User: What surface of the bacterial ribonuclease VapC does this 75-residue minibinder cover?

Target: MTVFADSNVLVYAASGRPADAAKAVRARQIVREEKVVISFQVLQEFYANAVHPRKLALTRAQAAAYCRAWLAFPVAPLGAGTFVRTLETAMRYRISHWDAAILAAALESGCRIVYSEDLNHGQDYGGVRVENPFRSS

Starting binder: DEERVSGLLEIILILAKRRSEGGSPEARELFRALERLFKGFRSSPPDDSTAMVLLDAFVRLFDELMDSIRRERRR

Predicted structure:
């Protein structure tokens, strides 16, 4: 089954922080085992977290190398139609622009599931369901 | 540091393995080269300057593997 991965999945997969250990194991399992789709926004958000001194604190070279690796996944197309869908999704479900953009990219890619820690687990957004893969049990 | 570089190489190797399975002989050979480099890194972790060279070589081999796979998909 193909899933759309939000940036926090990739951030946990790349994390060496002890506090993230359990989530890192789960995120690496997703990267290894699932058919994953991402978007340009996901890559940009990953890079920002990767270089952030209070997050992954990677060098620019290391963060760029991770992004090159993540490009092994299909990247949802970005176009004017995706942007219009983002606007409509944000208005319909009363969510932030950026959350709506994640959902719009997932819809455009034909994904029925979004893995994300930050969006509401179990919520359906017009045929795309959000799941938090890091929930206990 | 060494732990951060190791984590990055491991992720690249995981992705390369999935992409090389069912691929051309070229793609599988490129994966084996990546695997050999990773094993070398783990058994004898290099100093910082050598680690940078190794990371560059690792990324270049990964890029070649992905290019090989993309050529197959173009038909």
């Amino acid at each position: 089954m193909t899933v759309f991965a939000d940036s926090n999945v990739l951030v946990y997969a790349a994390s060496g922080r002890p506090a993230d250990a359990a989530k890192a194991v789960r995120a690496r399992q997703i990267v290894r085992e699932e058919k994953v789709v991402i978007s340009f926004q996901v890559l940009q958000e990953f890079y920002a977290n990767a270089v952030h001194p209070r997050k992954l604190a990677l060098t620019r070279a290391q963060a760029a190398a991770y992004c090159r690796a993540w490009l092994a996944f299909p990247v949802a197309p970005l176009g004017a139609g995706t942007f219009v869908r983002t606007l409509e999704t944000a208005m319909r479900y009363r969510i932030s622009h950026w959350d709506a953009a994640i959902l719009a990219a997932a819809l455009e890619s034909g994904c029925r599931i979004v893995y994300s820690e930050d969006l509401n687990h179990g919520q359906d957004y017009g045929g795309v369901r959000v799941e938090n893969p890091f929930r206990s049990s | 540091d060494e732990e951060r570089v190791s984590g990055l190489l491991e992720i690249i190797l995981i992705l390369a393995k999935r992409r090389s399975e069912g691929g051309s002989p070229e793609a599988r050979e490129l994966f084996r080269a990546l695997e050999r480099l990773f094993k070398g890194f783990r058994s004898s972790p290099p100093d910082d300057s050598t680690a940078m060279v190794l990371l560059d070589a690792f990324v270049r081999l990964f890029d070649e593997l992905m290019d090989s796979i993309r050529r197959e998909r173009r038909r």

Reply: It covers a mostly helical patch. Binder helix 1 lies across target V31, Y66, A69, W70 and F73 and reaches target R28 and R32, while helix 3 meets target R68, A69 and A72. All structures and binding changes here are a model's predictions, not observations. Each variant is compared with the parent, the best design so far. Mutated residues are always the binder's, and the partners they touch are the target's.

User: Binder I11 rests against target R28, Y66 and W70. Does I11R weaken or strengthen the predicted grip?

Reply: It weakens the predicted grip greatly, and no reliable bound arrangement emerges. Arginine probably fits poorly because it brings a long, positively charged side chain into an aromatic site beside target R28.

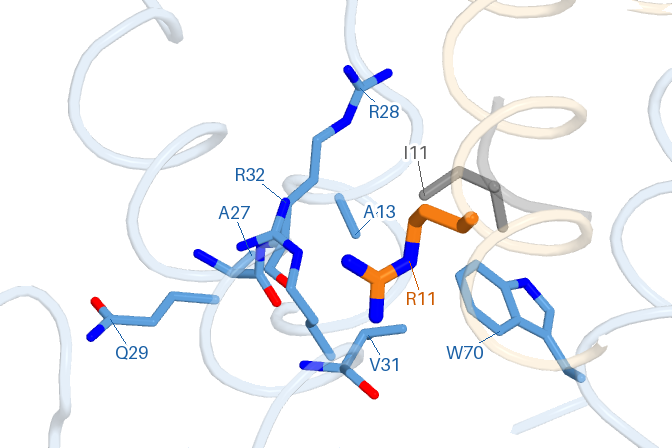
I11R overlaid on the parent's pose near target R28 and W70, with the old side chain gray, the new one orange and target residues blue. Throughout, dashed lines are the polar contacts of just the one model drawn; the discussion ignores those that don't recur across predictions.

User: L15 sits among target V31, A69, W70 and F73, and R18 hydrogen-bonds to the backbone of V31, R32 and E34. Is L15D/R18L a gain, a loss or neutral?

Reply: A large predicted loss, with no dependable placement of the binder. Aspartate puts charge on a hydrophobic surface, and leucine's side chain cannot donate hydrogen bonds. Either could be responsible.

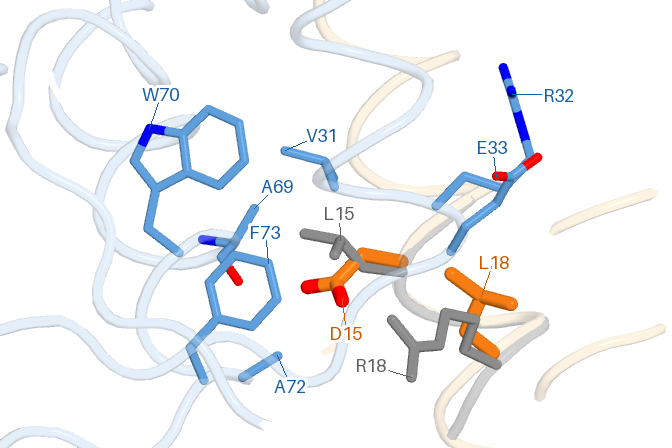
L15D/R18L overlaid on the parent's pose, with target V31, R32, W70 and F73.

User: Estimate whether R18K alone, at that same backbone-contacting position, improves, impairs or maintains predicted binding.

Reply: It is predicted to improve binding, and becomes the parent. Lysine keeps the hydrogen bonds to target V31 and E34 and now packs against R32, although binder R19 stops packing on target A72. Its compact charged tip may suit these backbone carbonyls better than arginine's broad one.

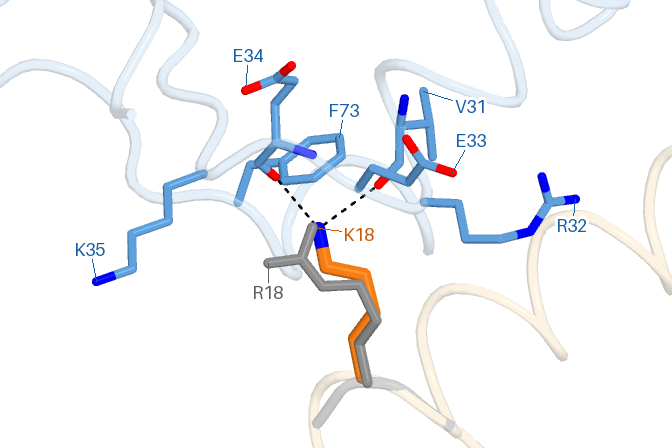
R18K with target V31, R32 and E34.

User: L8 packs against target A65 and Y66, and its backbone hydrogen-bonds to Y66. Does L8A help or harm?

Reply: It harms predicted binding badly. Alanine keeps both interactions with Y66 but no longer reaches A65. Binder E10 and I11 also lose target R28, while L15 and R19 gain packing on target A72. The small side chain probably leaves a gap that lets the helix shift.

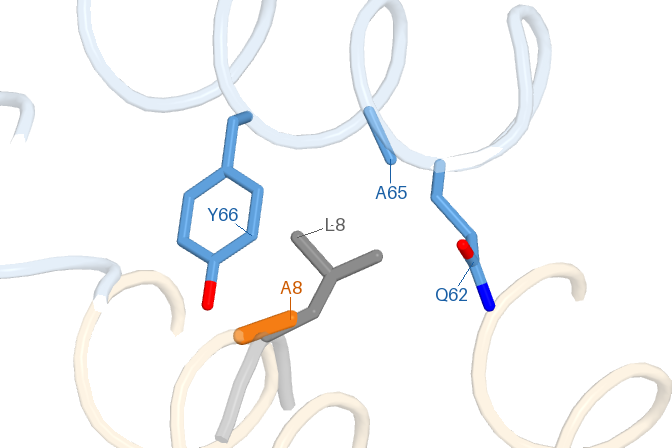
L8A with target Q62, A65 and Y66.

User: E10 forms a salt bridge with target R28. Is predicted binding impaired by E10D?

Reply: Yes, in the prediction. The salt bridge survives, so the contacts alone don't explain the drop. Aspartate's shorter reach or lower helix propensity may contribute.

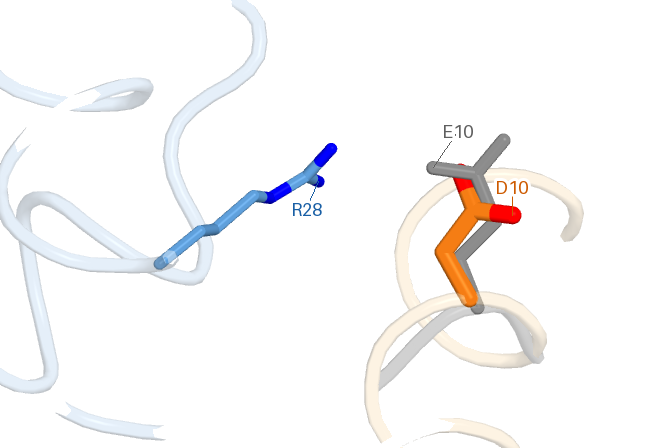
E10D with target R28.

User: Besides that E10 bridge to R28, binder M66 touches target A72. Where does E10Y/M66L stand relative to the parent?

Reply: Far behind in predicted binding, and the model cannot settle on a complex. Tyrosine removes the charge that pairs with R28, and leucine is branched where methionine is slender, but their effects cannot be separated.

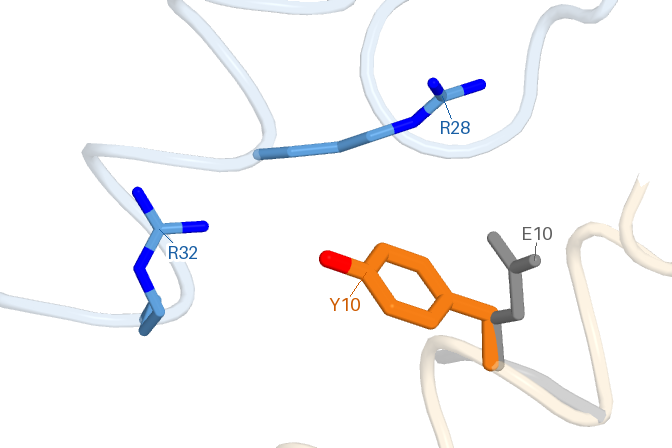
E10Y with target R28 and R32.

User: L8 lies on target A65 and Y66, and L15 on V31, A69, W70 and F73. Does L8N/L15W weaken or strengthen the modelled grip?

Reply: It weakens the modelled grip sharply, leaving no trustworthy pose. Asparagine is polar for a nonpolar site, and tryptophan may be too bulky for leucine's space. Neither is tested alone.

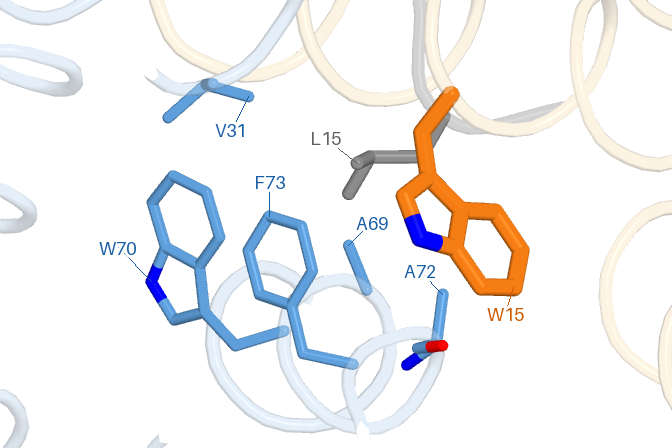
L15W overlaid on the parent's pose, with target V31, A69, W70 and F73.

User: How would you label I11V, where isoleucine meets target R28, Y66 and W70: gain, loss or neutral?

Reply: A predicted loss, though milder than I11R. Valine still packs against Y66 and W70 but lets go of R28. The site seems to need both a nonpolar side chain and isoleucine's full length.

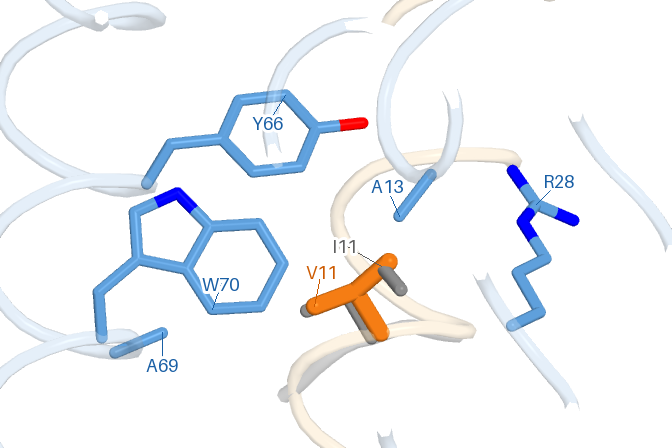
I11V with target R28, Y66 and W70.

User: D63, on helix 3, forms a salt bridge with target R68. Is D63E expected to improve, impair or maintain binding?

Reply: It is expected to improve binding, and joins R18K in the parent. The bridge persists, and binder D56 now pairs with R68 too. Binder R19 trades its hydrogen bond to target A72 for packing on A72 and F73, while K18 loses its contacts with target V31 and R32. Glutamate's extra length may let R68 sit within reach of both acids.

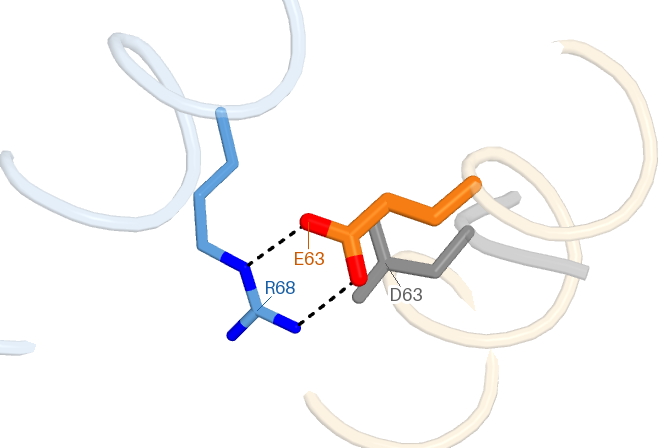
D63E with target R68.

User: Tell me plainly whether L15E, at the leucine among target V31, A69, W70 and F73, helps or harms.

Reply: It harms predicted binding severely, and no convincing complex forms. This mutation is alone, so position 15 itself matters. Burying a carboxylate among nonpolar groups probably strips away its water with nothing in return.

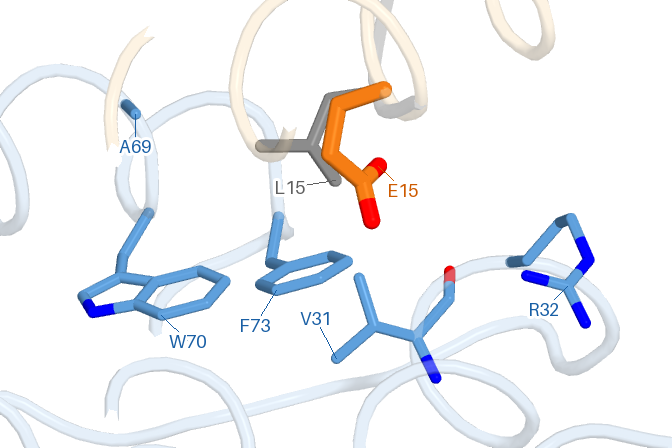
L15E overlaid on the parent's pose, with target V31, A69, W70 and F73.

User: Binder F62 covers target A69 and A72, and binder M66 also touches A72. Is computed binding impaired by F62V/M66W?

Reply: Yes, heavily in the model, which leaves the binder's position uncertain. Valine may uncover the alanines, while tryptophan may crowd them or the binder's own helices. The pair doesn't reveal which matters more.

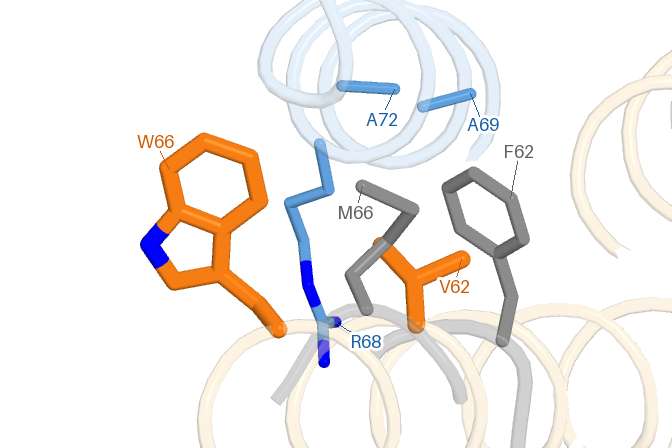
F62V/M66W overlaid on the parent's pose, with target R68, A69 and A72.

User: V59 packs against target A65 and R68. Where does V59E stand against the parent?

Reply: Far behind, by prediction. Glutamate still touches A65 and makes a salt bridge with R68, but binder D56 loses its own bridge, and binder L55 leaves A65. Binder R19 swaps packing on target F73 for a hydrogen bond to A72. The new acid seems to compete for R68 while spoiling nonpolar packing, so an added salt bridge need not be a net gain.

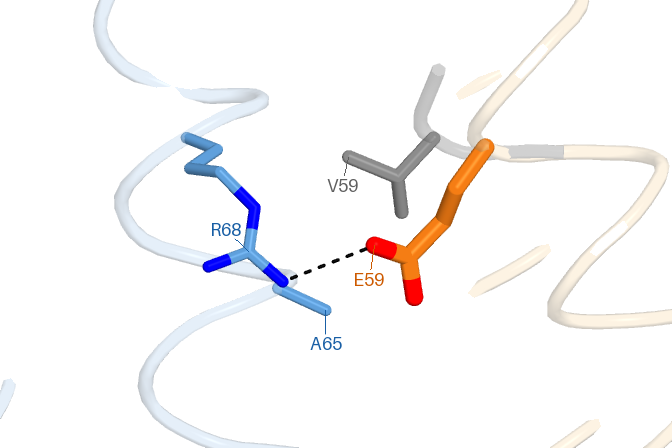
V59E with target A65 and R68.

User: Does M66F, at the methionine touching target A72, weaken or strengthen the computed grip?

Reply: It weakens the computed grip greatly. Phenylalanine still touches A72, but binder D56 loses target R68, and R19 again exchanges F73 packing for the A72 hydrogen bond. A rigid ring may nudge the helices where flexible methionine adapts.

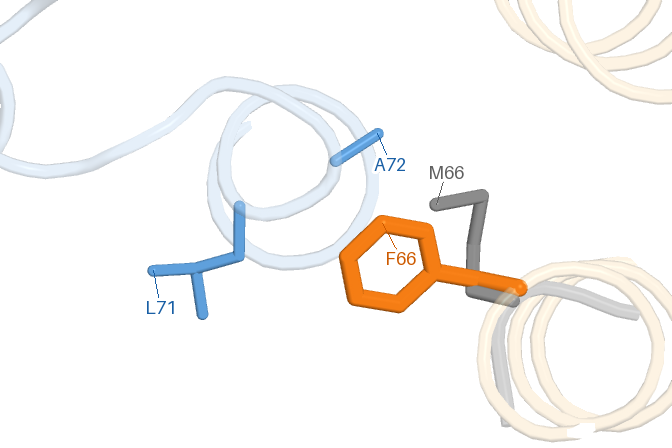
M66F with target L71 and A72.

User: Is L15K, replacing the leucine against target V31, A69, W70 and F73, a gain, a loss or neutral?

Reply: A large predicted loss, without a credible docked structure. Since glutamate fares just as poorly, the likely problem is burying charge of either sign.

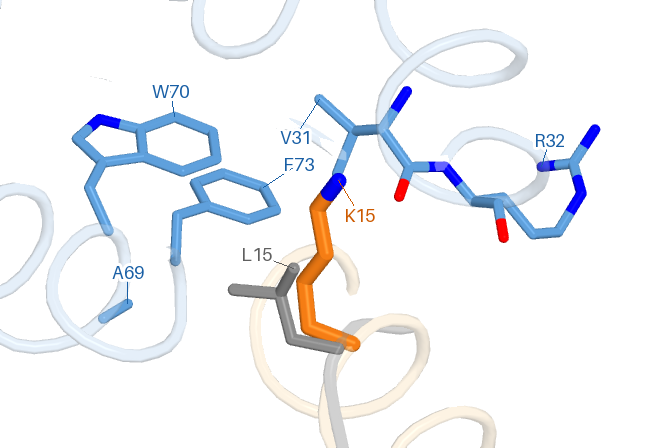
L15K overlaid on the parent's pose, with target V31, A69, W70 and F73.

User: Estimate the effect of L8I, at the leucine that contacts target A65 and Y66.

Reply: It is predicted to improve binding, and is carried forward with R18K/D63E. Isoleucine keeps those contacts and adds target Q62. Binder R4 gains packing on Q62 and a hydrogen bond to the backbone of target A57, and binder I12 meets target A69. Given the result with alanine, this site appears to reward nonpolar bulk, with isoleucine's branching seating the helix better.

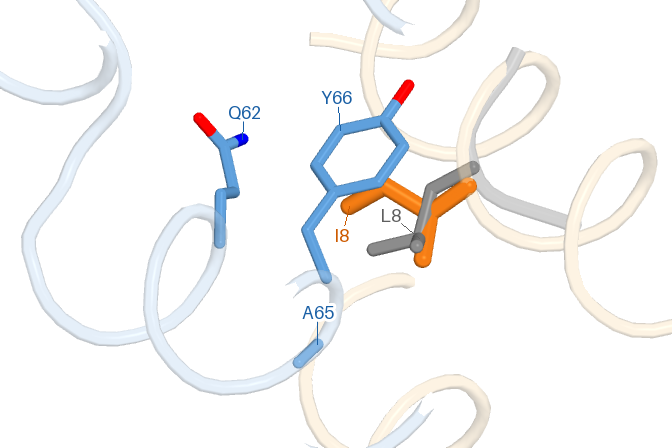
L8I with target Q62, A65 and Y66.

User: Binder R60 sits close to target R68, which carries the same charge. Does R60F help or harm?

Reply: It harms predicted binding. Phenylalanine finds no lasting partner, and packing disappears between binder R4 and target Q62, binder I12 and target A69, and binder M52 and target A61. Relief from repulsion would suggest the opposite outcome. Perhaps arginine steadies helix 3 by pairing with the binder's nearby acids.

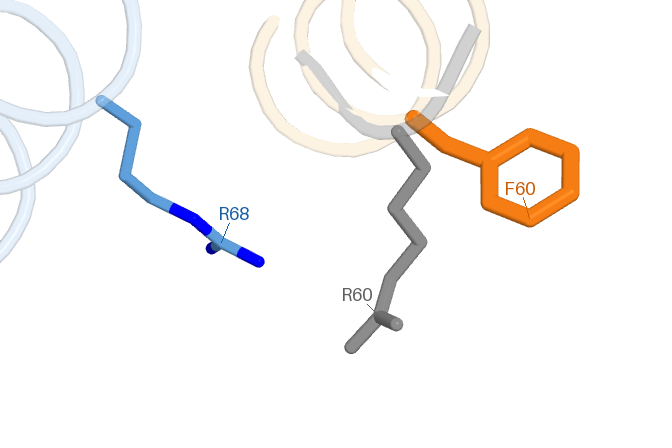
R60F with target R68.

User: L15 contacts target V31, A69, W70 and F73, while binder F62 contacts A69 and A72. Is modelled binding impaired by L15R/F62H?

Reply: Yes, the predicted impairment is large, and the binding mode is unresolved. Charge at position 15 could be enough to explain it, judging by L15E and L15K, so this says little about histidine at 62.

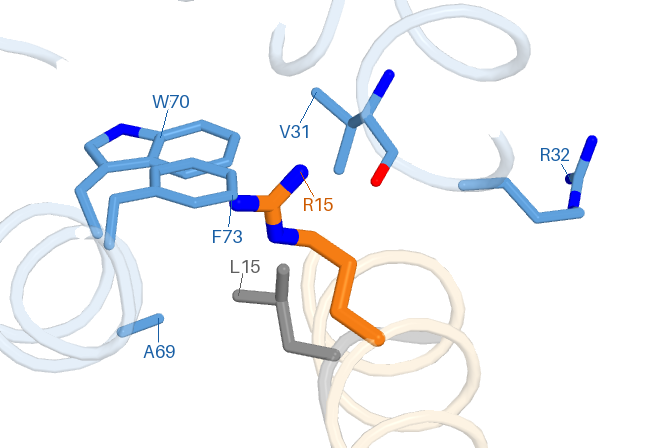
L15R overlaid on the parent's pose, with target V31, A69, W70 and F73.

User: G7 only grazes target Y66, and R19 packs against target A72 and F73. Where does G7N/R19Y stand relative to the parent?

Reply: Ahead in predicted binding, so both mutations are kept. Asparagine brushes target G16, R28 and Y66, and tyrosine packs on A72 but not F73. Binder K18 regains its hydrogen bond to target V31, and binder R70 gains one to the backbone of A72. Meanwhile binder R4 leaves target Q62, I12 leaves target A69, and I8 loses its hydrogen bond to Y66. Replacing glycine may steady the helix, and the ring may cover A72 well, but neither mutation can be credited alone.

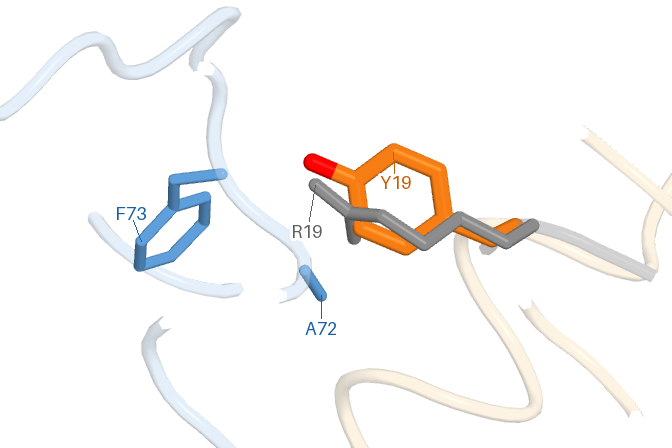
R19Y with target A72 and F73.

User: Which design is best overall?

Reply: The one carrying G7N/L8I/R18K/R19Y/D63E. It is predicted to bind far better than the start, and its interface is modelled with confidence.

Final binder: DEERVSNILEIILILAKKYSEGGSPEARELFRALERLFKGFRSSPPDDSTAMVLLDAFVRLFEELMDSIRRERRR

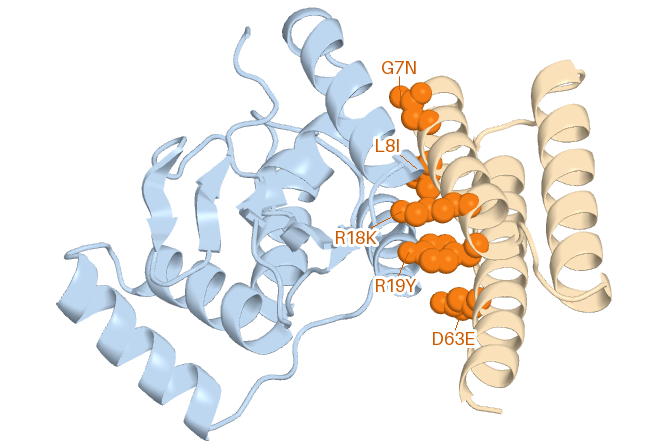
The final complex, with the target pale blue, the binder pale orange and side chains that differ from the start as orange spheres.

User: What does this target want from a binder?

Reply: The predictions favor a closely fitted nonpolar face on helix 1: isoleucine at 8 against target Q62, A65 and Y66, isoleucine at 11 against Y66 and W70, and leucine at 15 among V31, A69, W70 and F73. On helix 3, they favor keeping V59 against target A65 and M66 against A72. Binder F62 also covers that surface, though it is never changed alone.

Around this core, they favor glutamates at binder 10 and 63 for target R28 and R68, with D56 sharing R68, and lysine at 18 for the backbone of target V31 and E34. Asparagine at 7 and tyrosine at 19 are supported only as a pair.

They argue against charge at binder 11, 15 or 59, smaller side chains at 8, 10 or 11, and phenylalanine at 60 or 66.